# Binding a helical patch on serine O-acetyltransferase

The binder covered a largely hydrophobic surface near the N-terminus of a serine O-acetyltransferase from Pseudomonadota. Helices there displayed leucine, isoleucine and phenylalanine side chains, with a few polar groups among them. The starting minibinder, 87 residues long, met this surface with two helices, a small sheet and a loop.

Target sequence: MVNKFLSLGRFFYSSRLFVLGELIRISIRLIFGCSIDPRTKIGKDVVFGYNGIGIVIHPNVVIGNNVTIAQNCTIGGKFGCKRLPEISDNVYIGAGAVIIGDVKIGDGAVIGANAVVTKSVPSNITVVGVPAREIKK

Starting binder: SEEAFEALKRMLVALKEEYERSPFAESDKNKLTVKVDGNSFSVKITANGKTFVFEIDKEEAEGKSFSEALAILVEKMIEAVEEAAES

The predicted pose of the binder on its target:
Amino acid sequence: MVNKFLSLGRFFYSSRLFVLGELIRISIRLIFGCSIDPRTKIGKDVVFGYNGIGIVIHPNVVIGNNVTIAQNCTIGGKFGCKRLPEISDNVYIGAGAVIIGDVKIGDGAVIGANAVVTKSVPSNITVVGVPAREIKK
Amino acid sequence: SEEAFEALKRMLVALKEEYERSPFAESDKNKLTVKVDGNSFSVKITANGKTFVFEIDKEEAEGKSFSEALAILVEKMIEAVEEAAES
Repeated sequence: MVNKFLSLGRFFYSSRLFVLGELIRISIRLIFGCSIDPRTKIGKDVVFGYNGIGIVIHPNVVIGNNVTIAQNCTIGGKFGCKRLPEISDNVYIGAGAVIIGDVKIGDGAVIGANAVVTKSVPSNITVVGVPAREIKK
Repeated sequence: SEEAFEALKRMLVALKEEYERSPFAESDKNKLTVKVDGNSFSVKITANGKTFVFEIDKEEAEGKSFSEALAILVEKMIEAVEEAAES
């Protein structure tokens, strides 16, 4: 359901109905308990766990296709850093994960629950922990 | 205590007033009108030459929280925009 709200908000902003775009942005926060801006570049088939509960995504983050973002995730900036995370296609982001700063999450990467990601993650690699590290055998 | 319908109505009127103060208010491509009728209100939106009208009445908001009443309104907006895209 949150994806339909995001699509409507994007329609209003792109139609220069900025006040209505703002209404939708505020409605997303009030109804779903998340901070996701309709103007954020979000690809197709993105799933927000529990309609986005507790998810906070900076408006200038880029999210690719077929991405799953579980509840309570933070994807955003780091103080003093102008670049924001870039999430590639086919990424899974576990509940409560934090992804911040100038990082790229590679295609097919898996971010473990409650992981704190402050460095880029190569494609098809699973990282866990604080700070996030690649899973070893 | 105030009903969720009255709170939603006041919010939409405030948004209309903010829209009217904006530099985009006089564009014939984009127009926002809020009409209040004792037991209902409607929002008329013109975007890119297409017009959408959304209505909510007191019965639809009866027993609803503010968030639930707001969701009803936004869902009507979604339905109308999706329907227009099909034509």

Each effect described here was judged from a modelled complex, so structures and outcomes alike were computed rather than measured. Every round made two replacements in the best binder so far, called the parent.

## Round 1: Y19V + V74F

The binder's Y19, in helix 1, lay against the target's V19, while V74, in helix 2, touched the target's F5 and I24. Predicted affinity decreased sharply, and the model found no reliable pose. Shortening one side chain may have removed contact, and enlarging the other may have crowded the interface.

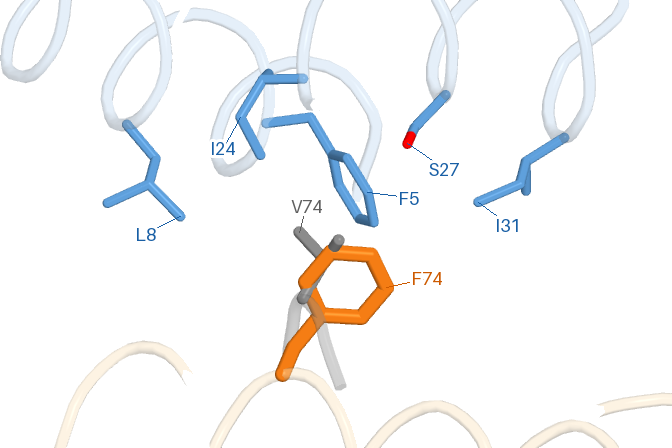
V74F beside the target's F5, L8, I24, S27 and I31, with the old side chain gray, the new one orange and target residues blue. Only one of the repeated predictions is pictured each time, with dashes for its possible hydrogen bonds; a bond that most other predictions lack is treated as absent in the text.

## Round 2: F66L + E75K

In helix 2, F66 grazed the target's L30 and E75 its M1. By the model, the variant was less likely to bind. Neither new residue held a steady contact, and the binder sat differently. Such light contacts did not readily explain the loss.

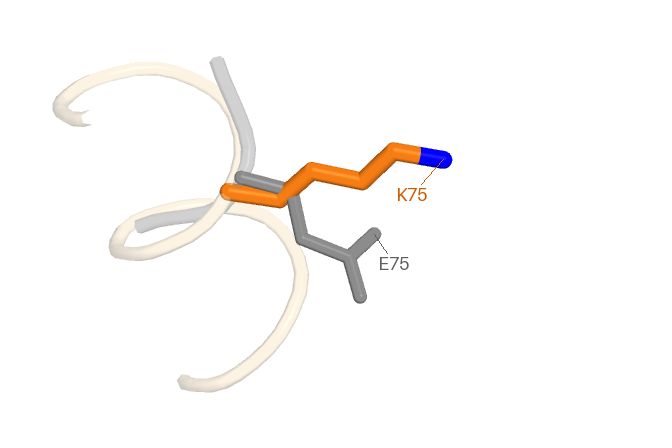
E75K, with the old binder overlaid on the new pose and no target residue near enough to draw.

## Round 3: N30Y + E82D

N30, in strand 1, hydrogen-bonded to the backbone of the target's S15 and touched its L17. E82, in helix 2, formed a salt bridge with the target's K4. Predicted affinity was essentially unchanged. The tyrosine rested on the target's S15 and R16, while the shorter aspartate lost the bridge. Both polar interactions seemed dispensable, unless the new packing compensated.

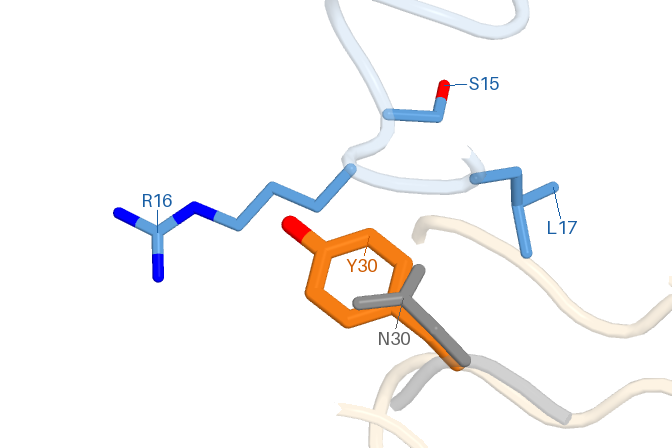
N30Y with the target's S15, R16 and L17.

## Round 4: N30D + I78T

N30 again gave up its amide, which had bonded to the target's S15, and I78 in helix 2 had sat against the target's K4, F5 and L8. The model rated binding far less likely and could not place the binder with confidence. A small, polar threonine probably suited that greasy site poorly, although the new charge at position 30 could also have hurt.

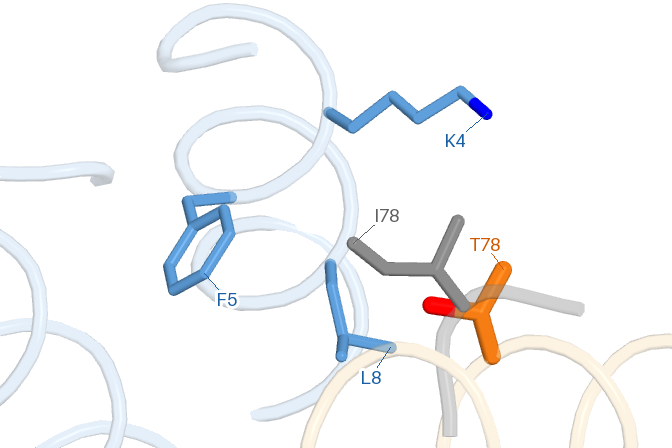
I78T with the target's K4, F5 and L8.

## Round 5: L32I + F52R

L32, in strand 1, contacted the target's L20, and F52, in strand 3, its F11. A large decrease in predicted affinity followed, with no dependable pose. Arginine put a charge where two aromatic rings had met, a plausible cause, though isoleucine's different branching may have contributed.

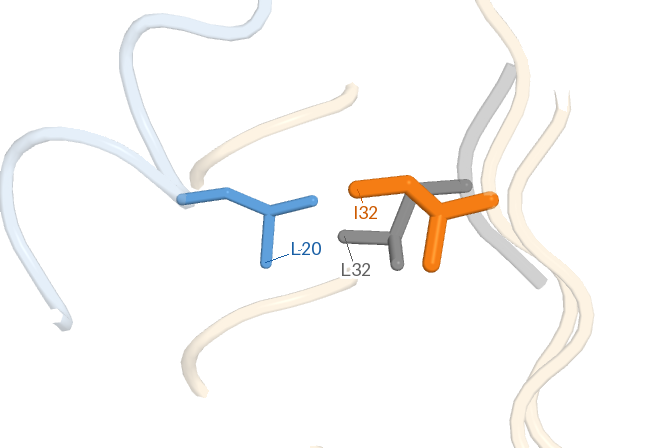
L32I near the target's L20, with the variant overlaid on the parent's pose.

## Round 6: I78Y + E82Q

These helix 2 residues both met the target's K4, and I78 also reached its F5 and L8. The variant was much less likely to bind, by the model, and its placement was uncertain. Since round 3 had tolerated losing the salt bridge, suspicion fell on the bulky tyrosine. Together with round 4, this suggested that position 78 needed a medium-sized hydrophobic residue.

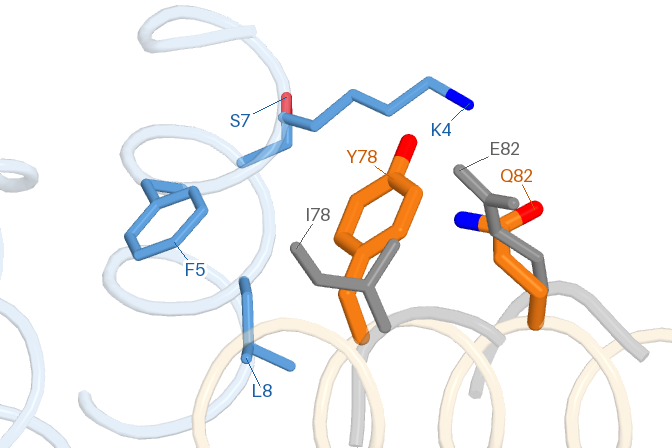
I78Y + E82Q overlaid on the parent's pose, with the target's K4, F5, S7 and L8.

## Round 7: L15M + F24L

L15, in helix 1, nestled against the target's V19 and L23, and the loop residue F24 against its F18. Predicted affinity decreased steeply, and no convincing complex emerged. Both replacements remained hydrophobic, so leucine's branched shape or phenylalanine's flat ring may have mattered beyond simple greasiness.

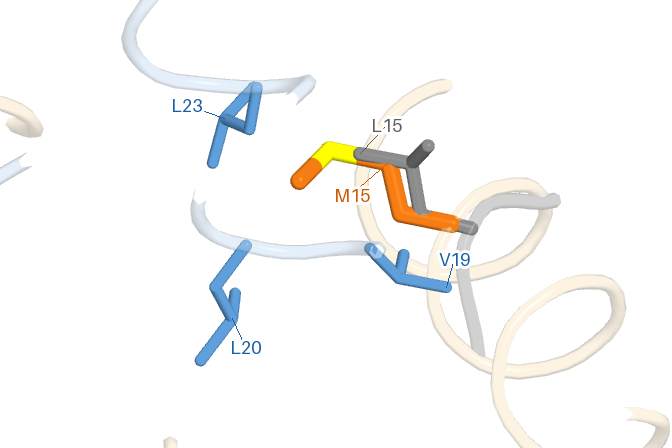
L15M overlaid on the parent's pose, with the target's V19, L20 and L23.

## Round 8: N30K + V74I

N30 had engaged the target's S15 and L17, and V74 its F5 and I24. The modelled likelihood of binding hardly moved, and the parent was retained. Lysine made no lasting contact, but the binder's D28 gained a salt bridge with the target's R16. Isoleucine kept valine's partners, presumably because it is similarly branched and only slightly larger.

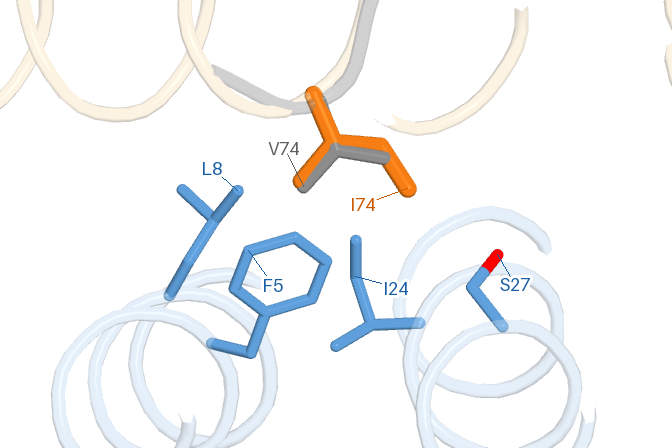
V74I with the target's F5, L8, I24 and S27.

## Round 9: L32V + V74Y

In the parent, L32 touched the target's L20, and V74 its F5 and I24. Predicted affinity decreased. The binder shifted, and the new valine met the target's L23 instead. Tyrosine still reached the target's F5 and I24 and added a hydrogen bond to its S27. That bond may not have repaid the cost of accommodating a ring or shortening position 32.

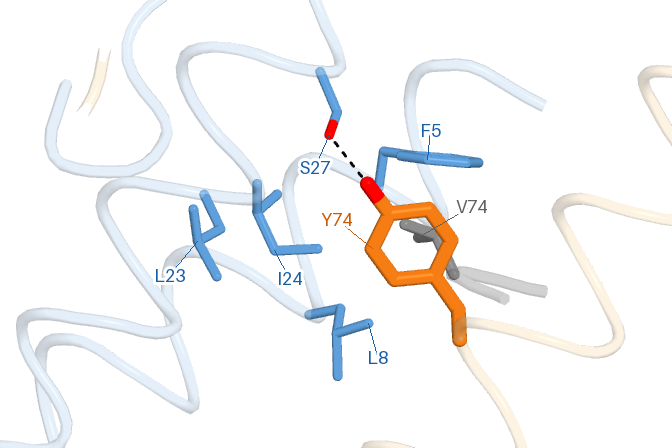
V74Y with the target's F5, L8, L23, I24 and S27.

## Round 10: F52I + V74R

F52 had leaned on the target's F11, and V74 on its F5 and I24. Binding became far less likely in the model, which settled on no clear pose. Burying arginine among nonpolar side chains was probably costly, and losing the ring at position 52 may have added to the damage.

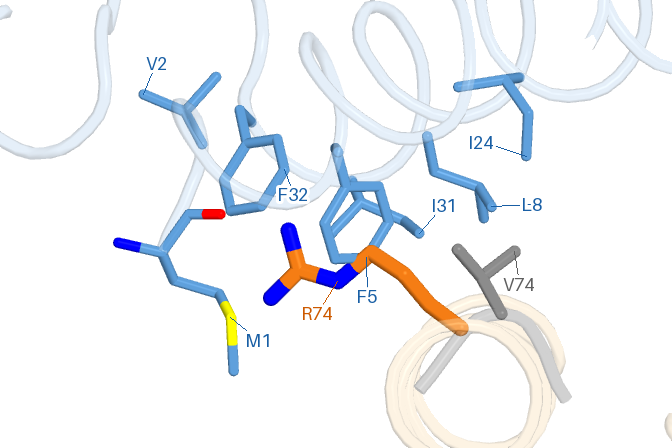
V74R overlaid on the parent's pose, with the target's M1, V2, F5, L8, I24, I31 and F32.

## Round 11: L15R + F52L

L15 spanned the target's V19 and L23, while F52 covered its F11. The pair decreased predicted affinity. Arginine held on to the target's V19 but not L23, and leucine made no steady contact. Each side had lost nonpolar packing, so either could have been responsible.

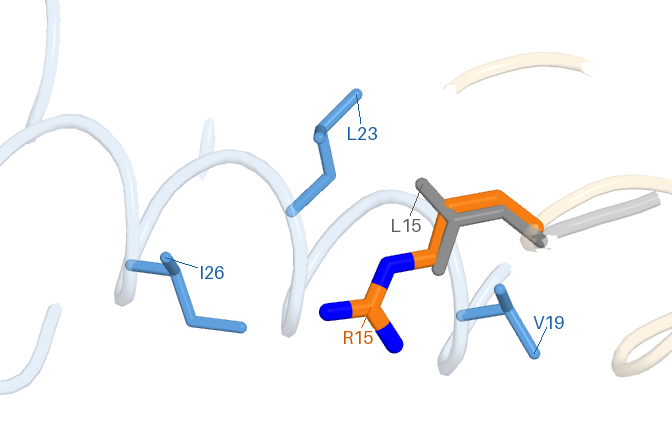
L15R with the target's V19, L23 and I26.

## Round 12: T46A + M77Y

T46, in strand 2, only brushed the target's L17, whereas M77, in helix 2, lay against its L8 and F12. Predicted affinity decreased greatly, leaving no trustworthy pose. A rigid tyrosine may not have fitted where flexible methionine did, though alanine could also have weakened the strand.

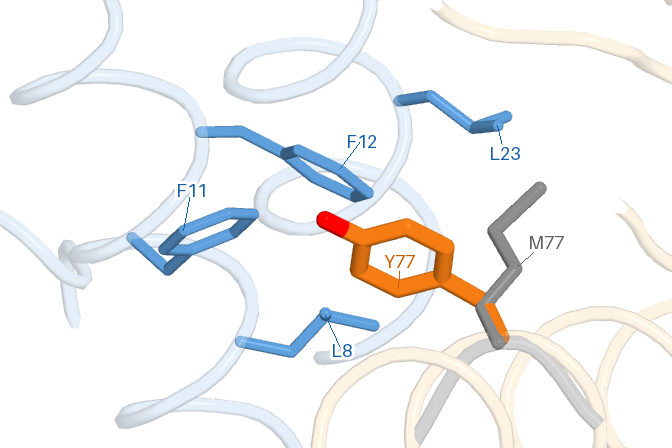
M77Y overlaid on the parent's pose, with the target's L8, F11, F12 and L23.

## Round 13: F66N + V74I

F66 made only glancing contact with the target's L30, and V74 sat on its F5 and I24. The model found this variant much less likely to bind and gave no firm placement. V74I had been tolerated in round 8, which pointed toward F66N. The ring's light contact could hardly explain this, so it may have supported the binder's own fold.

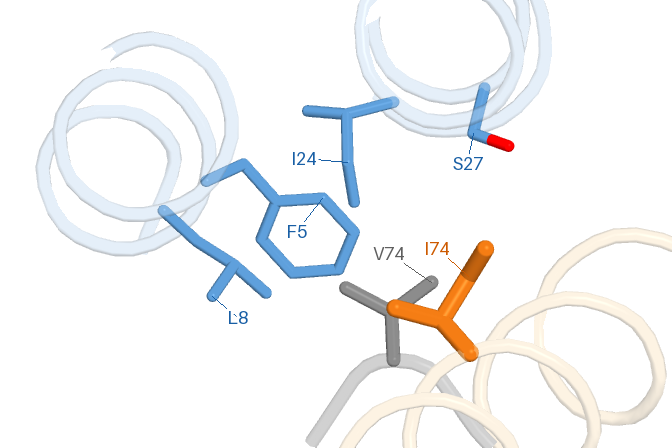
V74I with the target's F5, L8, I24 and S27.

## Round 14: S67R + A71F

In helix 2, S67 skimmed the target's L30 and I31, and A71 touched only its I31. Predicted affinity increased, and this variant became the parent. Arginine now lay along the target's L30 and I31, while phenylalanine reached its M1, F5 and I31. The larger side chains probably covered nonpolar surface that had been left open, though their shares could not be separated.

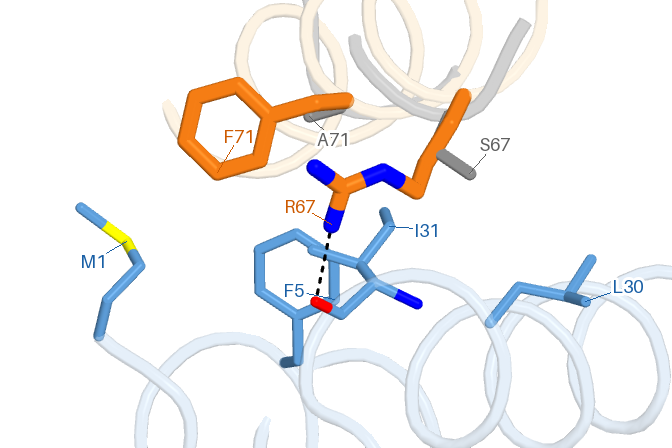
S67R + A71F with the target's M1, F5, L30 and I31.

## Round 15: A61V + V81F

The loop residue A61 had no regular target partner, while V81, in helix 2, contacted the target's L8 and F11. Predicted affinity stayed about level, so neither replacement was kept. Position 61 remained out of contact, and phenylalanine met the same two partners. There appeared to be room for a ring, without an evident benefit.

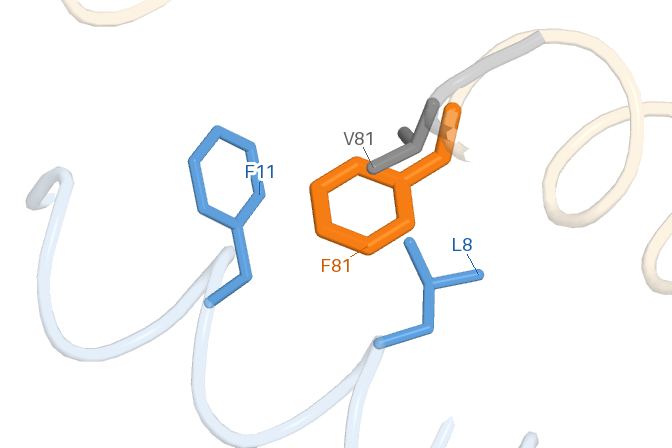
V81F with the target's L8 and F11.

## Round 16: Y19H + V81F

In the current parent, Y19 only grazed the target's L17 and V19, and V81 touched its L8 and F11. By the model, the variant was far more likely to bind, and both replacements were carried forward.

Histidine settled against the target's L17 and V19, and F81 kept valine's partners. The binder's N30 gained a hydrogen bond to the backbone of the target's R16, while N48 and F52 picked up the target's F11 and F12, respectively. Given round 15, Y19H was the likelier driver, perhaps because a smaller ring allowed closer seating, but the two may have cooperated.

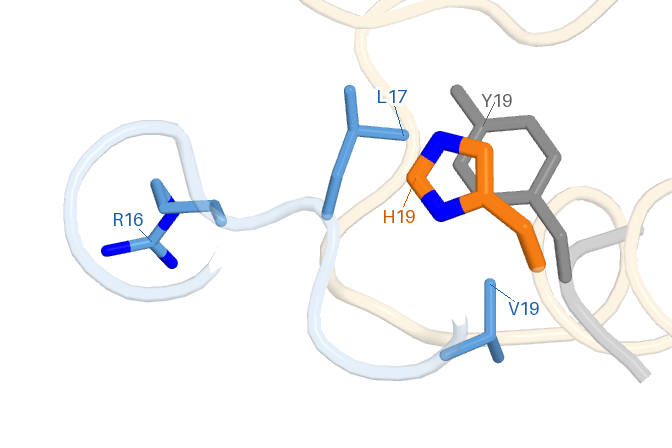
Y19H with the target's R16, L17 and V19.

## Round 17: K50L + E75M

K50, in strand 3, had no consistent target contact, and E75 now rested on the target's M1. An increase in predicted affinity made this the new parent. Leucine joined the residues around the target's F11, and methionine reached its M1 and F5. The binder's E26 also gained a salt bridge with the target's R16. Exchanging charges for nonpolar side chains probably extended the hydrophobic interface.

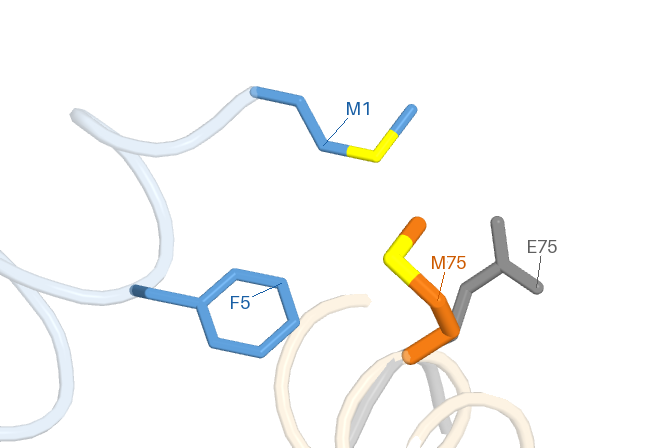
E75M with the target's M1 and F5.

## Round 18: F24P + N48G

Both residues lay in loops, F24 against the target's R16 and F18, and N48 against its F11. The variant was less likely to bind, according to the model. Proline lost the contacts, and glycine only skimmed the target's F11 and S15. Reduced packing was a plausible cause, as was altered loop geometry.

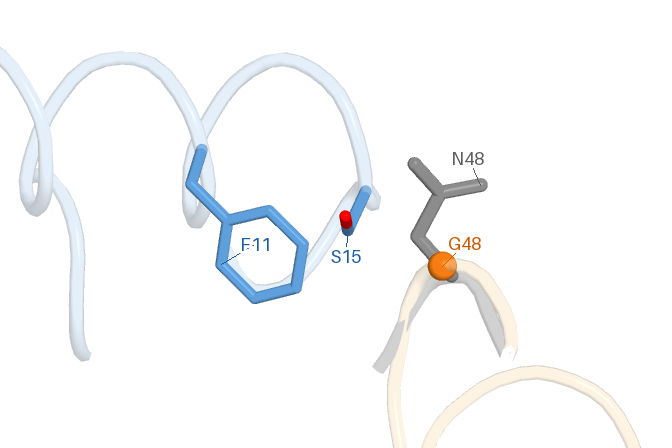
N48G with the target's F11 and S15.

## What the target asked of a binder

The best design came from round 17 and carried Y19H + K50L + S67R + A71F + E75M + V81F. Its modelled interface was confident, and its predicted affinity was far above that of the start.

Final binder: SEEAFEALKRMLVALKEEHERSPFAESDKNKLTVKVDGNSFSVKITANGLTFVFEIDKEEAEGKSFREALFILVMKMIEAFEEAAES

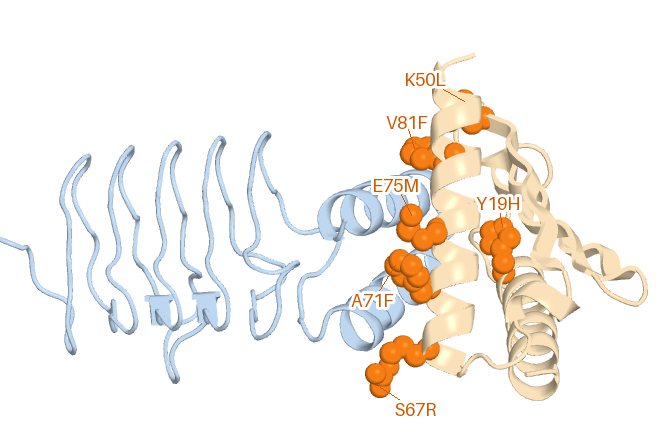
The final complex, with the target pale blue, the binder pale orange and side chains that differ from the start as orange spheres.

The predictions favored a broad, closely fitted nonpolar face. In binder helix 2, that meant valine or isoleucine at 74, methionine at 77 and isoleucine at 78, against the target's F5, L8, F12 and I24. Around them, larger side chains (R67, F71 and M75) covered the target's M1, F5, L30 and I31. The target's F11 was enclosed by the binder's A47, N48, L50, F52 and F81.

Elsewhere, the favored binder kept leucines at 15 and 32 for the target's V19, L20 and L23, a compact histidine at 19, and phenylalanine at 24 beside the target's F18. Polar contacts from binder positions 30 and 82 appeared more negotiable.

Because replacements came in pairs, the cautions remained inferences. The predictions argued against charges at binder positions 15, 52 and 74, rings at 74, 77 and 78, a small polar residue at 78, and removing the phenylalanines at 24, 52 and 66.